The target was an S24 family peptidase from Mannheimia haemolytica, or possibly one domain of it. The site combined the loop from Thr100 to Asp104, the stretch from Gly123 to Ile128, and the strands and loop from Val143 to Val153, with Arg111 nearby.

Target sequence: MQQELGFAQTAVKEEPRTLVAAQTADEMERVPFYNVQASAGFGAFNSEVYAPDDYIGLSKRWLDVRGFYLSYLAFITASGDSMYPTISDGDMLLVNRATTQPKDGKIYVFRQGEQLWVKRVQGIMGGIRLISDNKELYSPIDVIFDETLDFEVIGQVVYIGHEMI

Starting design, an 82-residue minibinder of three helices: QPVERESYAREFLELAEGARRARSDGEFDELLARWRRLAREFIERTKRYGPEGVDPESVSAFLRTNREVRRLAEEHARRRAQ

Folding the sequences together gives this model.
């Protein structure tokens, strides 16, 4: 399950008498936020077809240092407890759609049918294993490669914002 | 016994693009047949050598091309039934 992620905006703090930093502090990118849940379907993630529900401001420098390009970024809200304790219900997930290559141990958003899921991945013979970090309650799911497969990696979860409210 | 990672990404993407640009049912059917042969090669390599047999970009390209080809095949089938 996935859930909406609440987010704290990050901005470069201005010091008194901000000279050069004022230019940097004014450079903010508006990262689209989509209220996307497991049942929302793939189309809600495509900004060309669906308008974002909101935007979250992040400093351009913060993105540049990490090699993130705005056009590939989106925030979604995590729903459910399948990735507990790594991801809690309501956490904000920054998804980088430029990184869809499944690498062992990394966390991805993927689509199966019309649903979106968030899992940790591991390669297996002939497929991909999807791992819920909440192992006491959720078993791994193996996705076996096959010509009829309806499965897609949407992007990598690269940042988790956990609200402490 | 080093297993060299095989790359299929470029070929999958070329097939998807060709399928989108196909102008006739015959041309599309030829691209679909080529897609199925390449997909089988990819699948069998992952079964034989596991995740070390292919690069991760080929995995994502396989998944994307599979979805795109399925979508186009459905569109072509609808048009042929009209």
């Amino acid at each position: 399950m996935q859930q909406e992620l609440g987010f704290a905006q990050t901005a470069v703090k201005e010091e008194p008498r901000t000279l050069v930093a004022a230019q940097t502090a004014d450079e903010m990118e508006r990262v689209p936020f989509y209220n996307v849940q497991a049942s929302a379907g793939f189309g809600a993630f495509n900004s060309e077809v669906y308008a974002p529900d909101d935007y979250i401001g992040l400093s351009k420098r913060w993105l540049d240092v990490r090699g993130f390009y705005l056009s590939y970024l989106a925030f979604i809200t995590a729903s459910g407890d399948s990735m507990y304790p790594t991801i809690s219900d309501g956490d904000m997930l920054l998804v980088n759609r430029a990184t869809t290559q499944p690498k062992d141990g990394k966390i991805y958003v993927f689509r199966q049918g019309e649903q979106l899921w968030v899992k940790r991945v591991q390669g297996i013979m002939g497929g991909i294993r999807l791992i819920s970090d909440n192992k006491e309650l959720y078993s791994p799911i193996d996705v076996i490669f096959d010509e009829t497969l309806d499965f897609e990696v949407i992007g990598q979860v690269v940042y988790i914002g956990h609200e402490m409210i | 016994q080093p297993v060299e990672r095989e790359s299929y990404a470029r070929e999958f993407l070329e097939l998807a693009e060709g399928a989108r640009r196909a102008r006739s049912d015959g041309e599309f059917d030829e691209l679909l047949a080529r897609w199925r042969r390449l997909a089988r090669e990819f699948i069998e390599r992952t079964k034989r050598y596991g995740p070390e047999g292919v690069d991760p970009e080929s995995v994502s390209a396989f998944l994307r091309t599979n979805r795109e080809v399925r979508r186009l095949a459905e569109e072509h089938a609808r048009r042929r039934a009209q």

All structures and outcomes here were computed, not measured. Each mutant was made from the best design so far, called the template, and compared with it. Mutated positions always belong to the binder.

At the start, the binder's Phe42, Ile43 and Thr46 on helix 2 and Val59, Phe62 and Leu63 on helix 3 surrounded the target's Phe145. Binder Pro51, in the connecting loop, lay against target Gly123 and Ile124.

The short version for Phe62Ile: likely worse binding. The phenylalanine had rested against target Phe145, whereas isoleucine made no lasting contact, probably because it was too short. Binder Arg40 gained contact with target Glu147, and binder Asn66 hydrogen bonded to the backbone of Asp146 and Glu147, apparently without making up the loss.

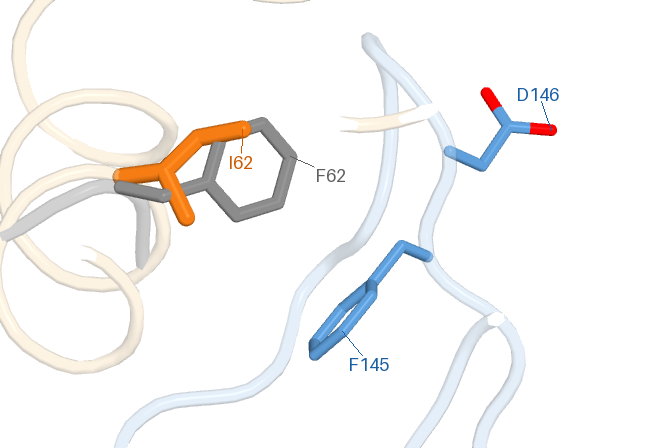
Phe62Ile near target Phe145 and Asp146, with the old side chain gray, the new one orange and target residues blue. Here and below, any dashes link polar atoms that lie close in one sampled model; the text counts only contacts that most of the models share.

In terms of binding the target, Gly50Trp/Pro56Asn presumably left the binder on par with the template. Loop residue Gly50 had only grazed target Ile124 and Met125; tryptophan lay against Pro102, Gly123 and Ile124 and hydrogen bonded to the backbone of Ile124 and Gly127. Asn56, on helix 3, added target Pro102 and Lys103 to proline's contact with Gln101. However, binder Phe42 left target Phe145 and binder Pro51 left Ile124, so gains and losses may have cancelled.

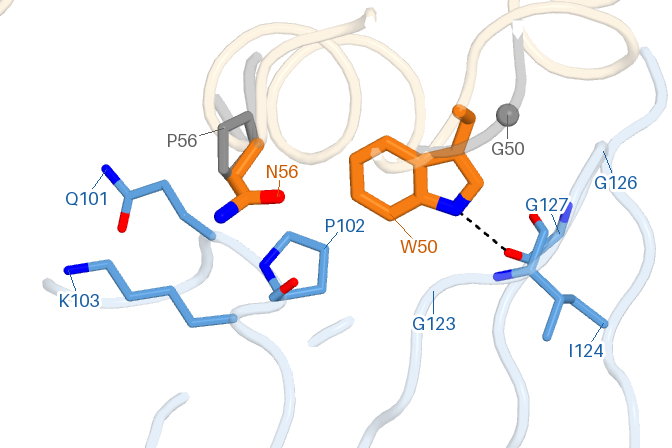
Gly50Trp/Pro56Asn with target Gln101 to Lys103, Gly123, Ile124, Gly126 and Gly127.

Mutant Lys47Val/Arg67Lys had diminished predicted binding. Lys47 on helix 2 had brushed target Met125 and Gly126, while Arg67 on helix 3 had formed a salt bridge with target Glu152, despite the like charge of Arg111 nearby. Neither replacement held a contact, and the binder docked differently. Keeping the positive charge did not keep the bridge, although the pose change could have come from either mutation.

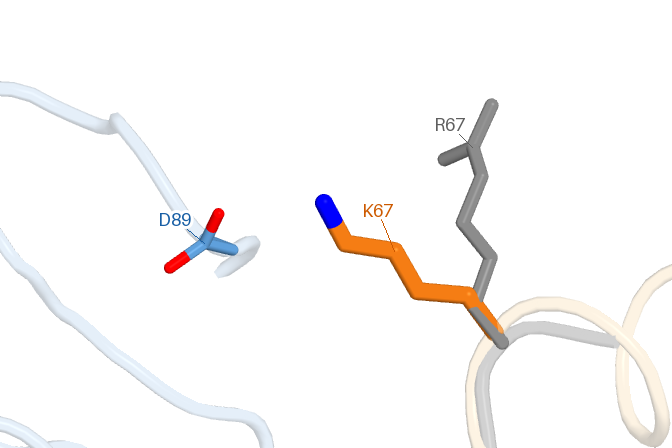
Arg67Lys near target Asp89, with the old binder laid onto the new pose.

The computed affinity of Thr46Val/Arg64Thr came out behind the template's. Valine kept threonine's backbone hydrogen bond to target Gly126 and its contact with Phe145, and also pressed against Gly126. Position 64, on helix 3, had no persistent target contact in either form. The contacts did not explain the decline.

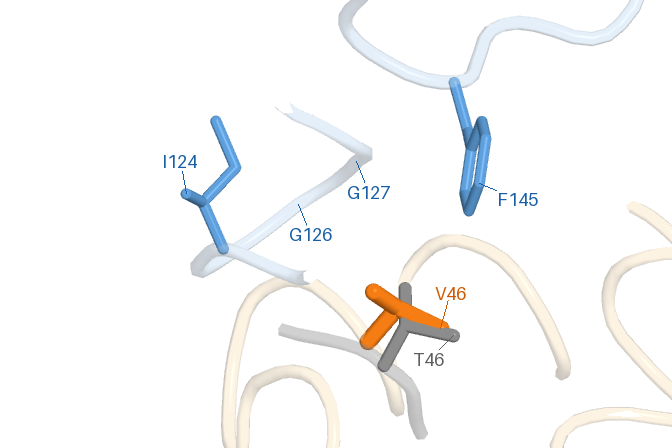
Thr46Val beside target Ile124, Gly126, Gly127 and Phe145.

With Phe42Tyr/Leu63Ala, predicted binding got much worse. Both original residues had contacted target Phe145, and Leu63 had also reached Phe151, but the mutant could not be placed reliably on the target. Alanine may have left a cavity, or the tyrosine hydroxyl may have fitted poorly in nonpolar surroundings.

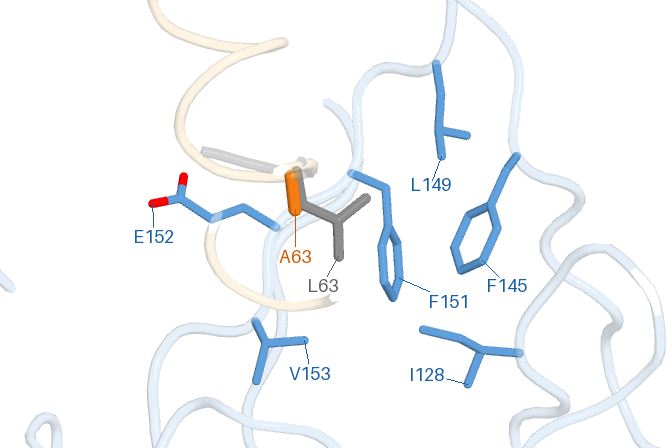
Leu63Ala, laid onto the earlier pose, among target Ile128, Phe145, Leu149 and Phe151 to Val153.

The short version for Pro56Tyr: likely far better binding. Proline had touched only target Gln101. Tyrosine lay along Gln101, Pro102 and Lys103 and hydrogen bonded to the backbone of Asp104. Its ring plausibly covered the loop while its hydroxyl reached a partner farther along, a bond the earlier asparagine had not made. This mutant became the template.

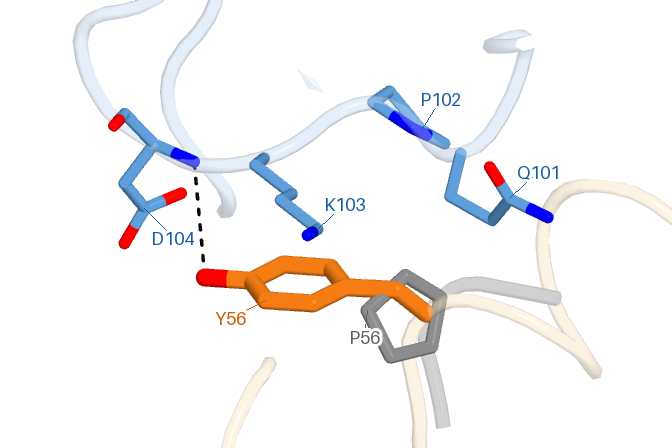
Pro56Tyr beside target Gln101, Pro102, Lys103 and Asp104.

For target binding, Arg36Tyr presumably made the binder inferior to the template. Both side chains at this helix 2 position touched target Glu147, and binder Ile43 now did too. Removing a positive charge beside an acidic residue may have been the cost, though Arg36 had formed no salt bridge there.

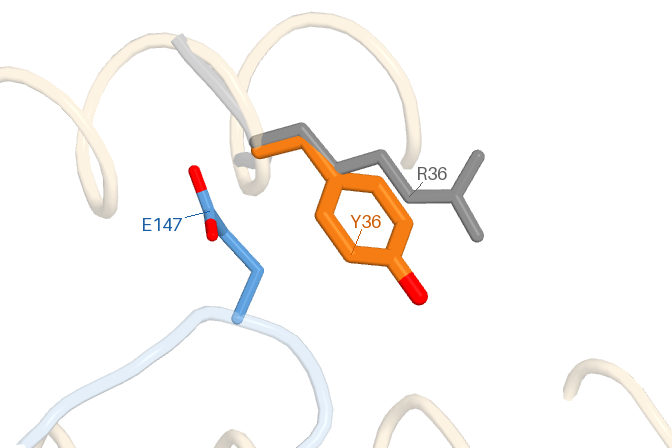
Arg36Tyr next to target Glu147.

Mutant Val59Phe/Arg67Glu showed sharply diminished binding in the prediction. Valine had spanned target Pro102 and Phe145, but phenylalanine kept only Phe145. Glu67 exchanged the salt bridge with target Glu152 for one with Arg111, placing a negative charge near both Asp150 and Glu152. Elsewhere, binder Thr46 lost Phe145, and binder Tyr56 and Ser60 lost their hydrogen bonds to Asp104 and Thr100. Repulsion, crowding or both could have been responsible.

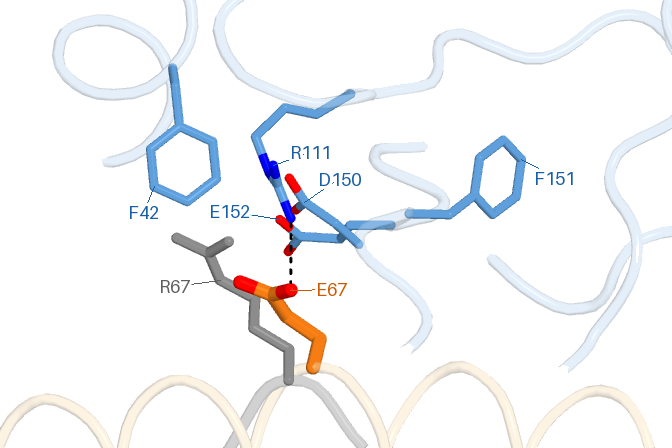
Arg67Glu among target Arg111, Asp150, Phe151 and Glu152.

The modelled affinity of Gly50Ser came out far behind the template's. Serine lost glycine's faint contact with target Ile124 and Met125. Binder Pro51 came away from target Gly123 and Ile124, and binder Phe42 from Phe145, although Tyr56 gained hydrogen bonds to Asp104 and the Gly123 backbone. Serine may have unsettled the loop without supplying the replacement contacts that tryptophan had offered.

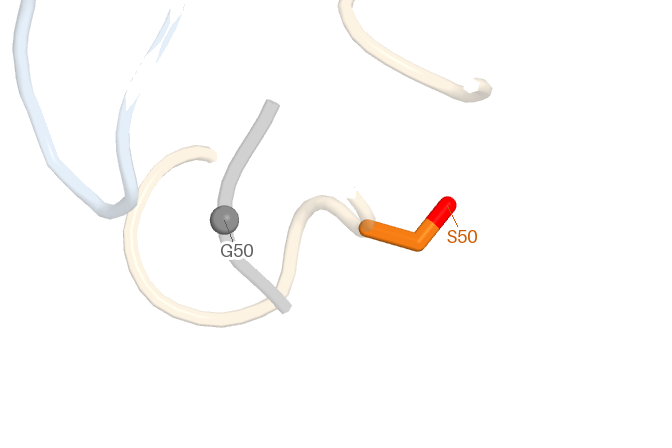
Gly50Ser, with the old binder laid onto the new pose.

When it came to Pro51Leu/Leu63Phe, predicted binding got worse. Leu51 kept target Gly123 but traded Ile124 for Phe145. Phe63 extended leucine's reach from target Phe145 and Phe151 to Leu149, Glu152 and Val153. Meanwhile, binder Tyr56 lost Pro102 and its bond to the Asp104 backbone, and binder Val59 lost Phe145. Those losses may have outweighed the wider packing, but this pair alone could not show which mutation caused them.

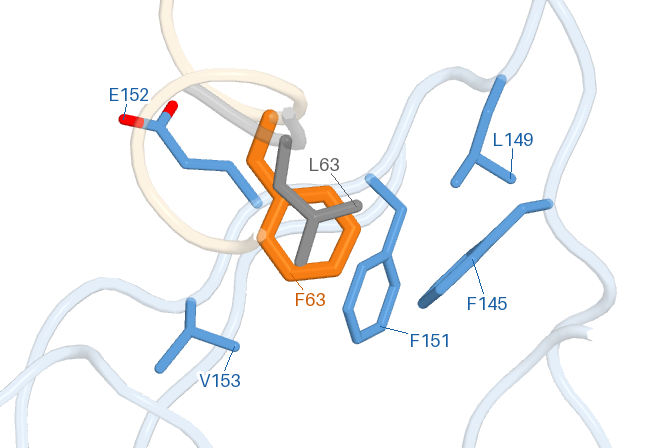
Leu63Phe against target Phe145, Leu149, Phe151, Glu152 and Val153.

The short version for Ile43Leu/Leu63Val: likely far worse binding. Leu43 kept target Phe145 and Asp146 and added Glu147, but Val63 lost Phe145 and Phe151 and touched only Leu149. The binder shifted, giving Tyr56 new partners while breaking the salt bridge from binder Arg40 to target Glu147. Binder Phe42 and Pro51 also left Phe145 and Ile124, respectively. Together with the alanine mutant, this suggested that position 63 needed bulk, though neither substitution was tested alone.

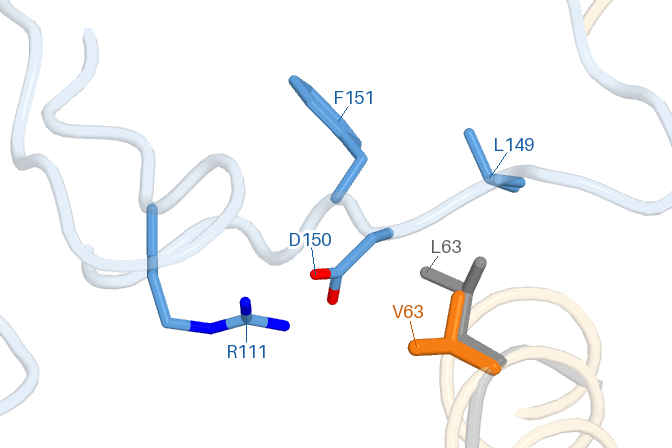
Leu63Val near target Arg111, Leu149, Asp150 and Phe151, with the old binder laid onto the new pose.

In terms of binding the target, Thr46Ser/Leu63Phe presumably made the binder superior to the template. Serine kept threonine's contacts with target Gly126 and Phe145 and added a side-chain hydrogen bond to the Gly126 backbone. Phe63 settled among target Ile128, Val143, Phe145, Leu149, Phe151 and Val153, a hydrophobic pocket that leucine had apparently only partly filled. Binder Asn66 also bonded to the Glu147 backbone. Since Phe63 had fared worse alongside Leu51, its value seemed to depend on context, and neither mutation could take sole credit. Both were carried into the new template.

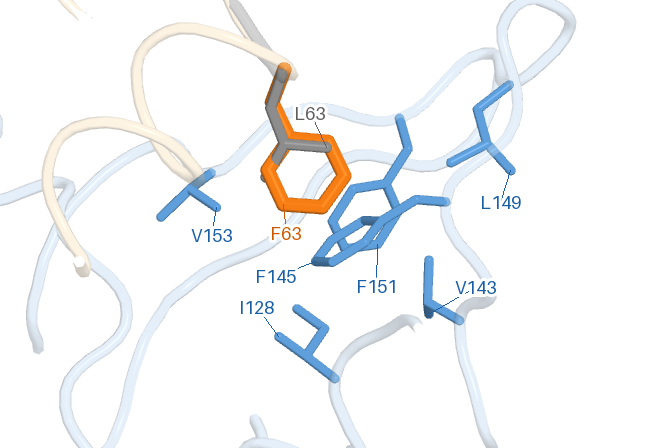
Leu63Phe among target Ile128, Val143, Phe145, Leu149, Phe151 and Val153.

Mutant Ala19Ile preserved predicted binding. Neither side chain at this helix 1 position engaged the target, so the extra bulk probably had no bearing on the interface. The template was kept.

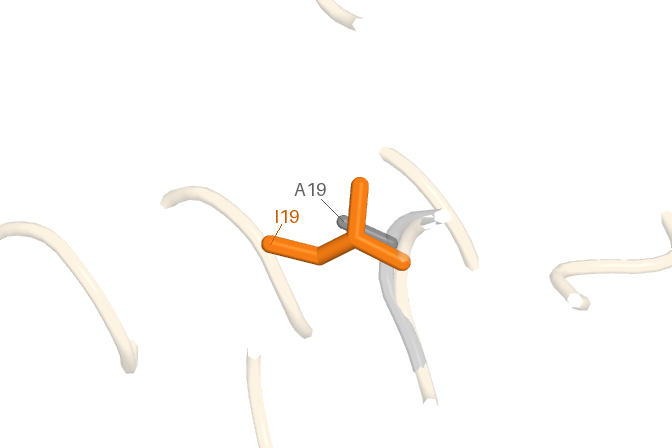
Ala19Ile, with no target residue close enough to draw.

The expected affinity of Gln1Glu came out about even with the template's. The binder's N-terminal residue made no stable target contact, whether neutral or negatively charged, and the mutation was not kept.

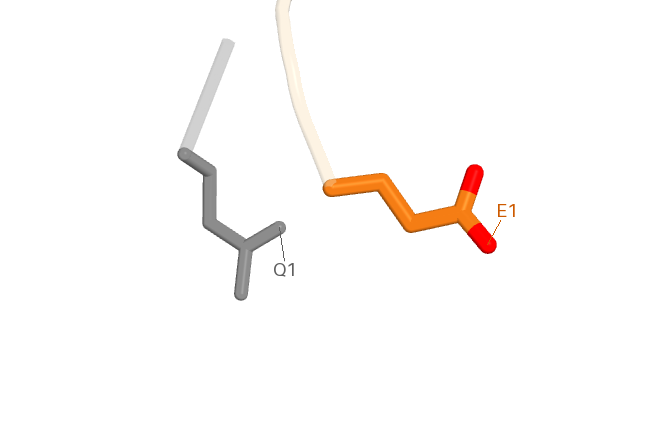
Gln1Glu, with the old binder laid onto the new pose.

As for Glu74Ala, modelled binding stayed about where it was. This residue lay farther along helix 3 than those at the interface, and neither form held on to the target. The template retained its glutamate.

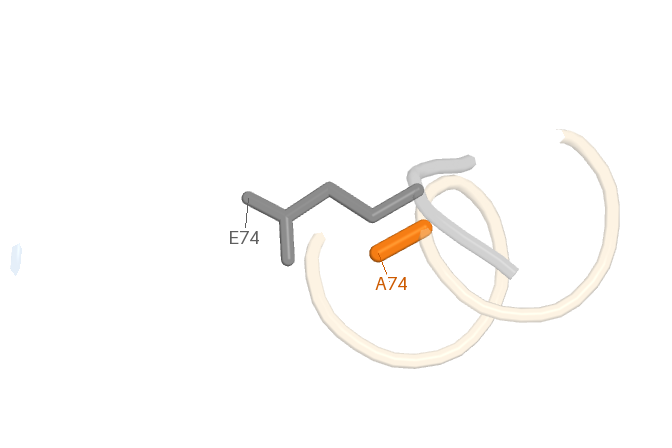
Glu74Ala, with no target residue within drawing range.

The short version for Arg40Asp/Phe42Asn: likely much worse binding. On helix 2, Arg40 had formed a salt bridge with target Glu147 and Phe42 had leaned on Phe145. The mutant yielded no trustworthy docking. Aspartate would be expected to repel the glutamate, and asparagine to replace an aromatic contact poorly, but the two effects could not be separated.

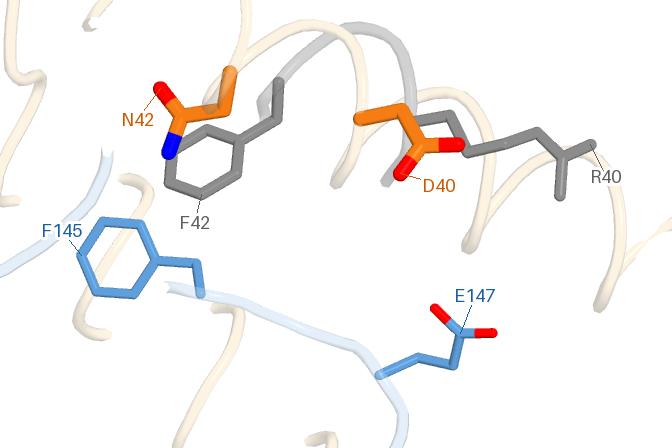
Arg40Asp/Phe42Asn near target Phe145 and Glu147.

For target binding, His76Glu presumably left the binder level with the template. Neither histidine nor glutamate, toward the end of helix 3, made a sustained target contact, and the mutation was not adopted.

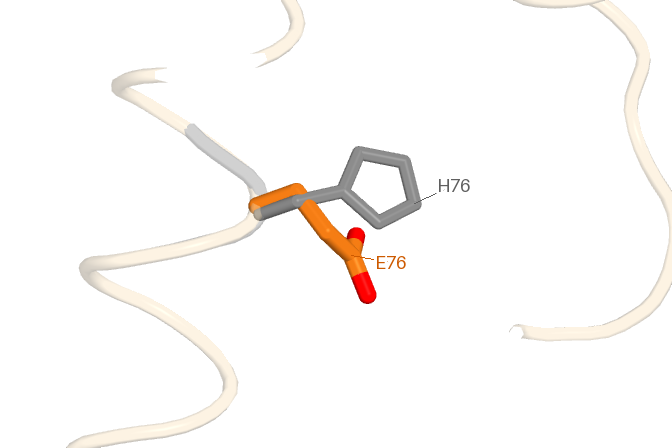
His76Glu, with no target residue near enough to show.

The best design overall was Thr46Ser/Pro56Tyr/Leu63Phe, which had a confidently modelled interface and was predicted to bind far better than the starting design.

Final sequence: QPVERESYAREFLELAEGARRARSDGEFDELLARWRRLAREFIERSKRYGPEGVDYESVSAFFRTNREVRRLAEEHARRRAQ

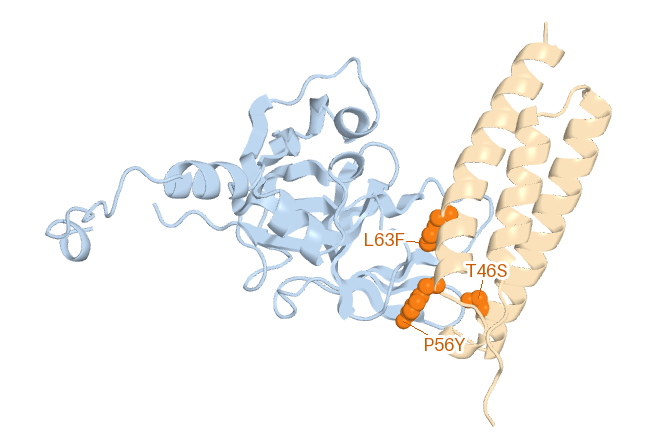
The final complex, with the target pale blue, the binder pale orange and side chains that differ from the start as orange spheres.

The predictions favored a hydrophobic collar around target Phe145, formed by binder Phe42, Ile43, Val59 and Phe62, with a large nonpolar residue at 63 entering the adjoining pocket. Phenylalanine there did best when paired with Ser46, whose small hydroxyl side chain bonded to the target's Gly126 backbone. The clearest single gain was binder Tyr56, covering target Gln101 to Lys103 and bonding to the Asp104 backbone. At the acidic rim, the models favored keeping binder Arg36 and Arg40 beside target Glu147, and Arg67 beside Glu152.

They disfavored isoleucine at binder position 62, tyrosine at 36, and serine in the Gly50 and Pro51 loop that lay against target Gly123 and Ile124. On the weaker evidence of paired mutations, they also argued against leucine at 51, small residues at 63, polar groups at 42 and acidic residues at 40 or 67.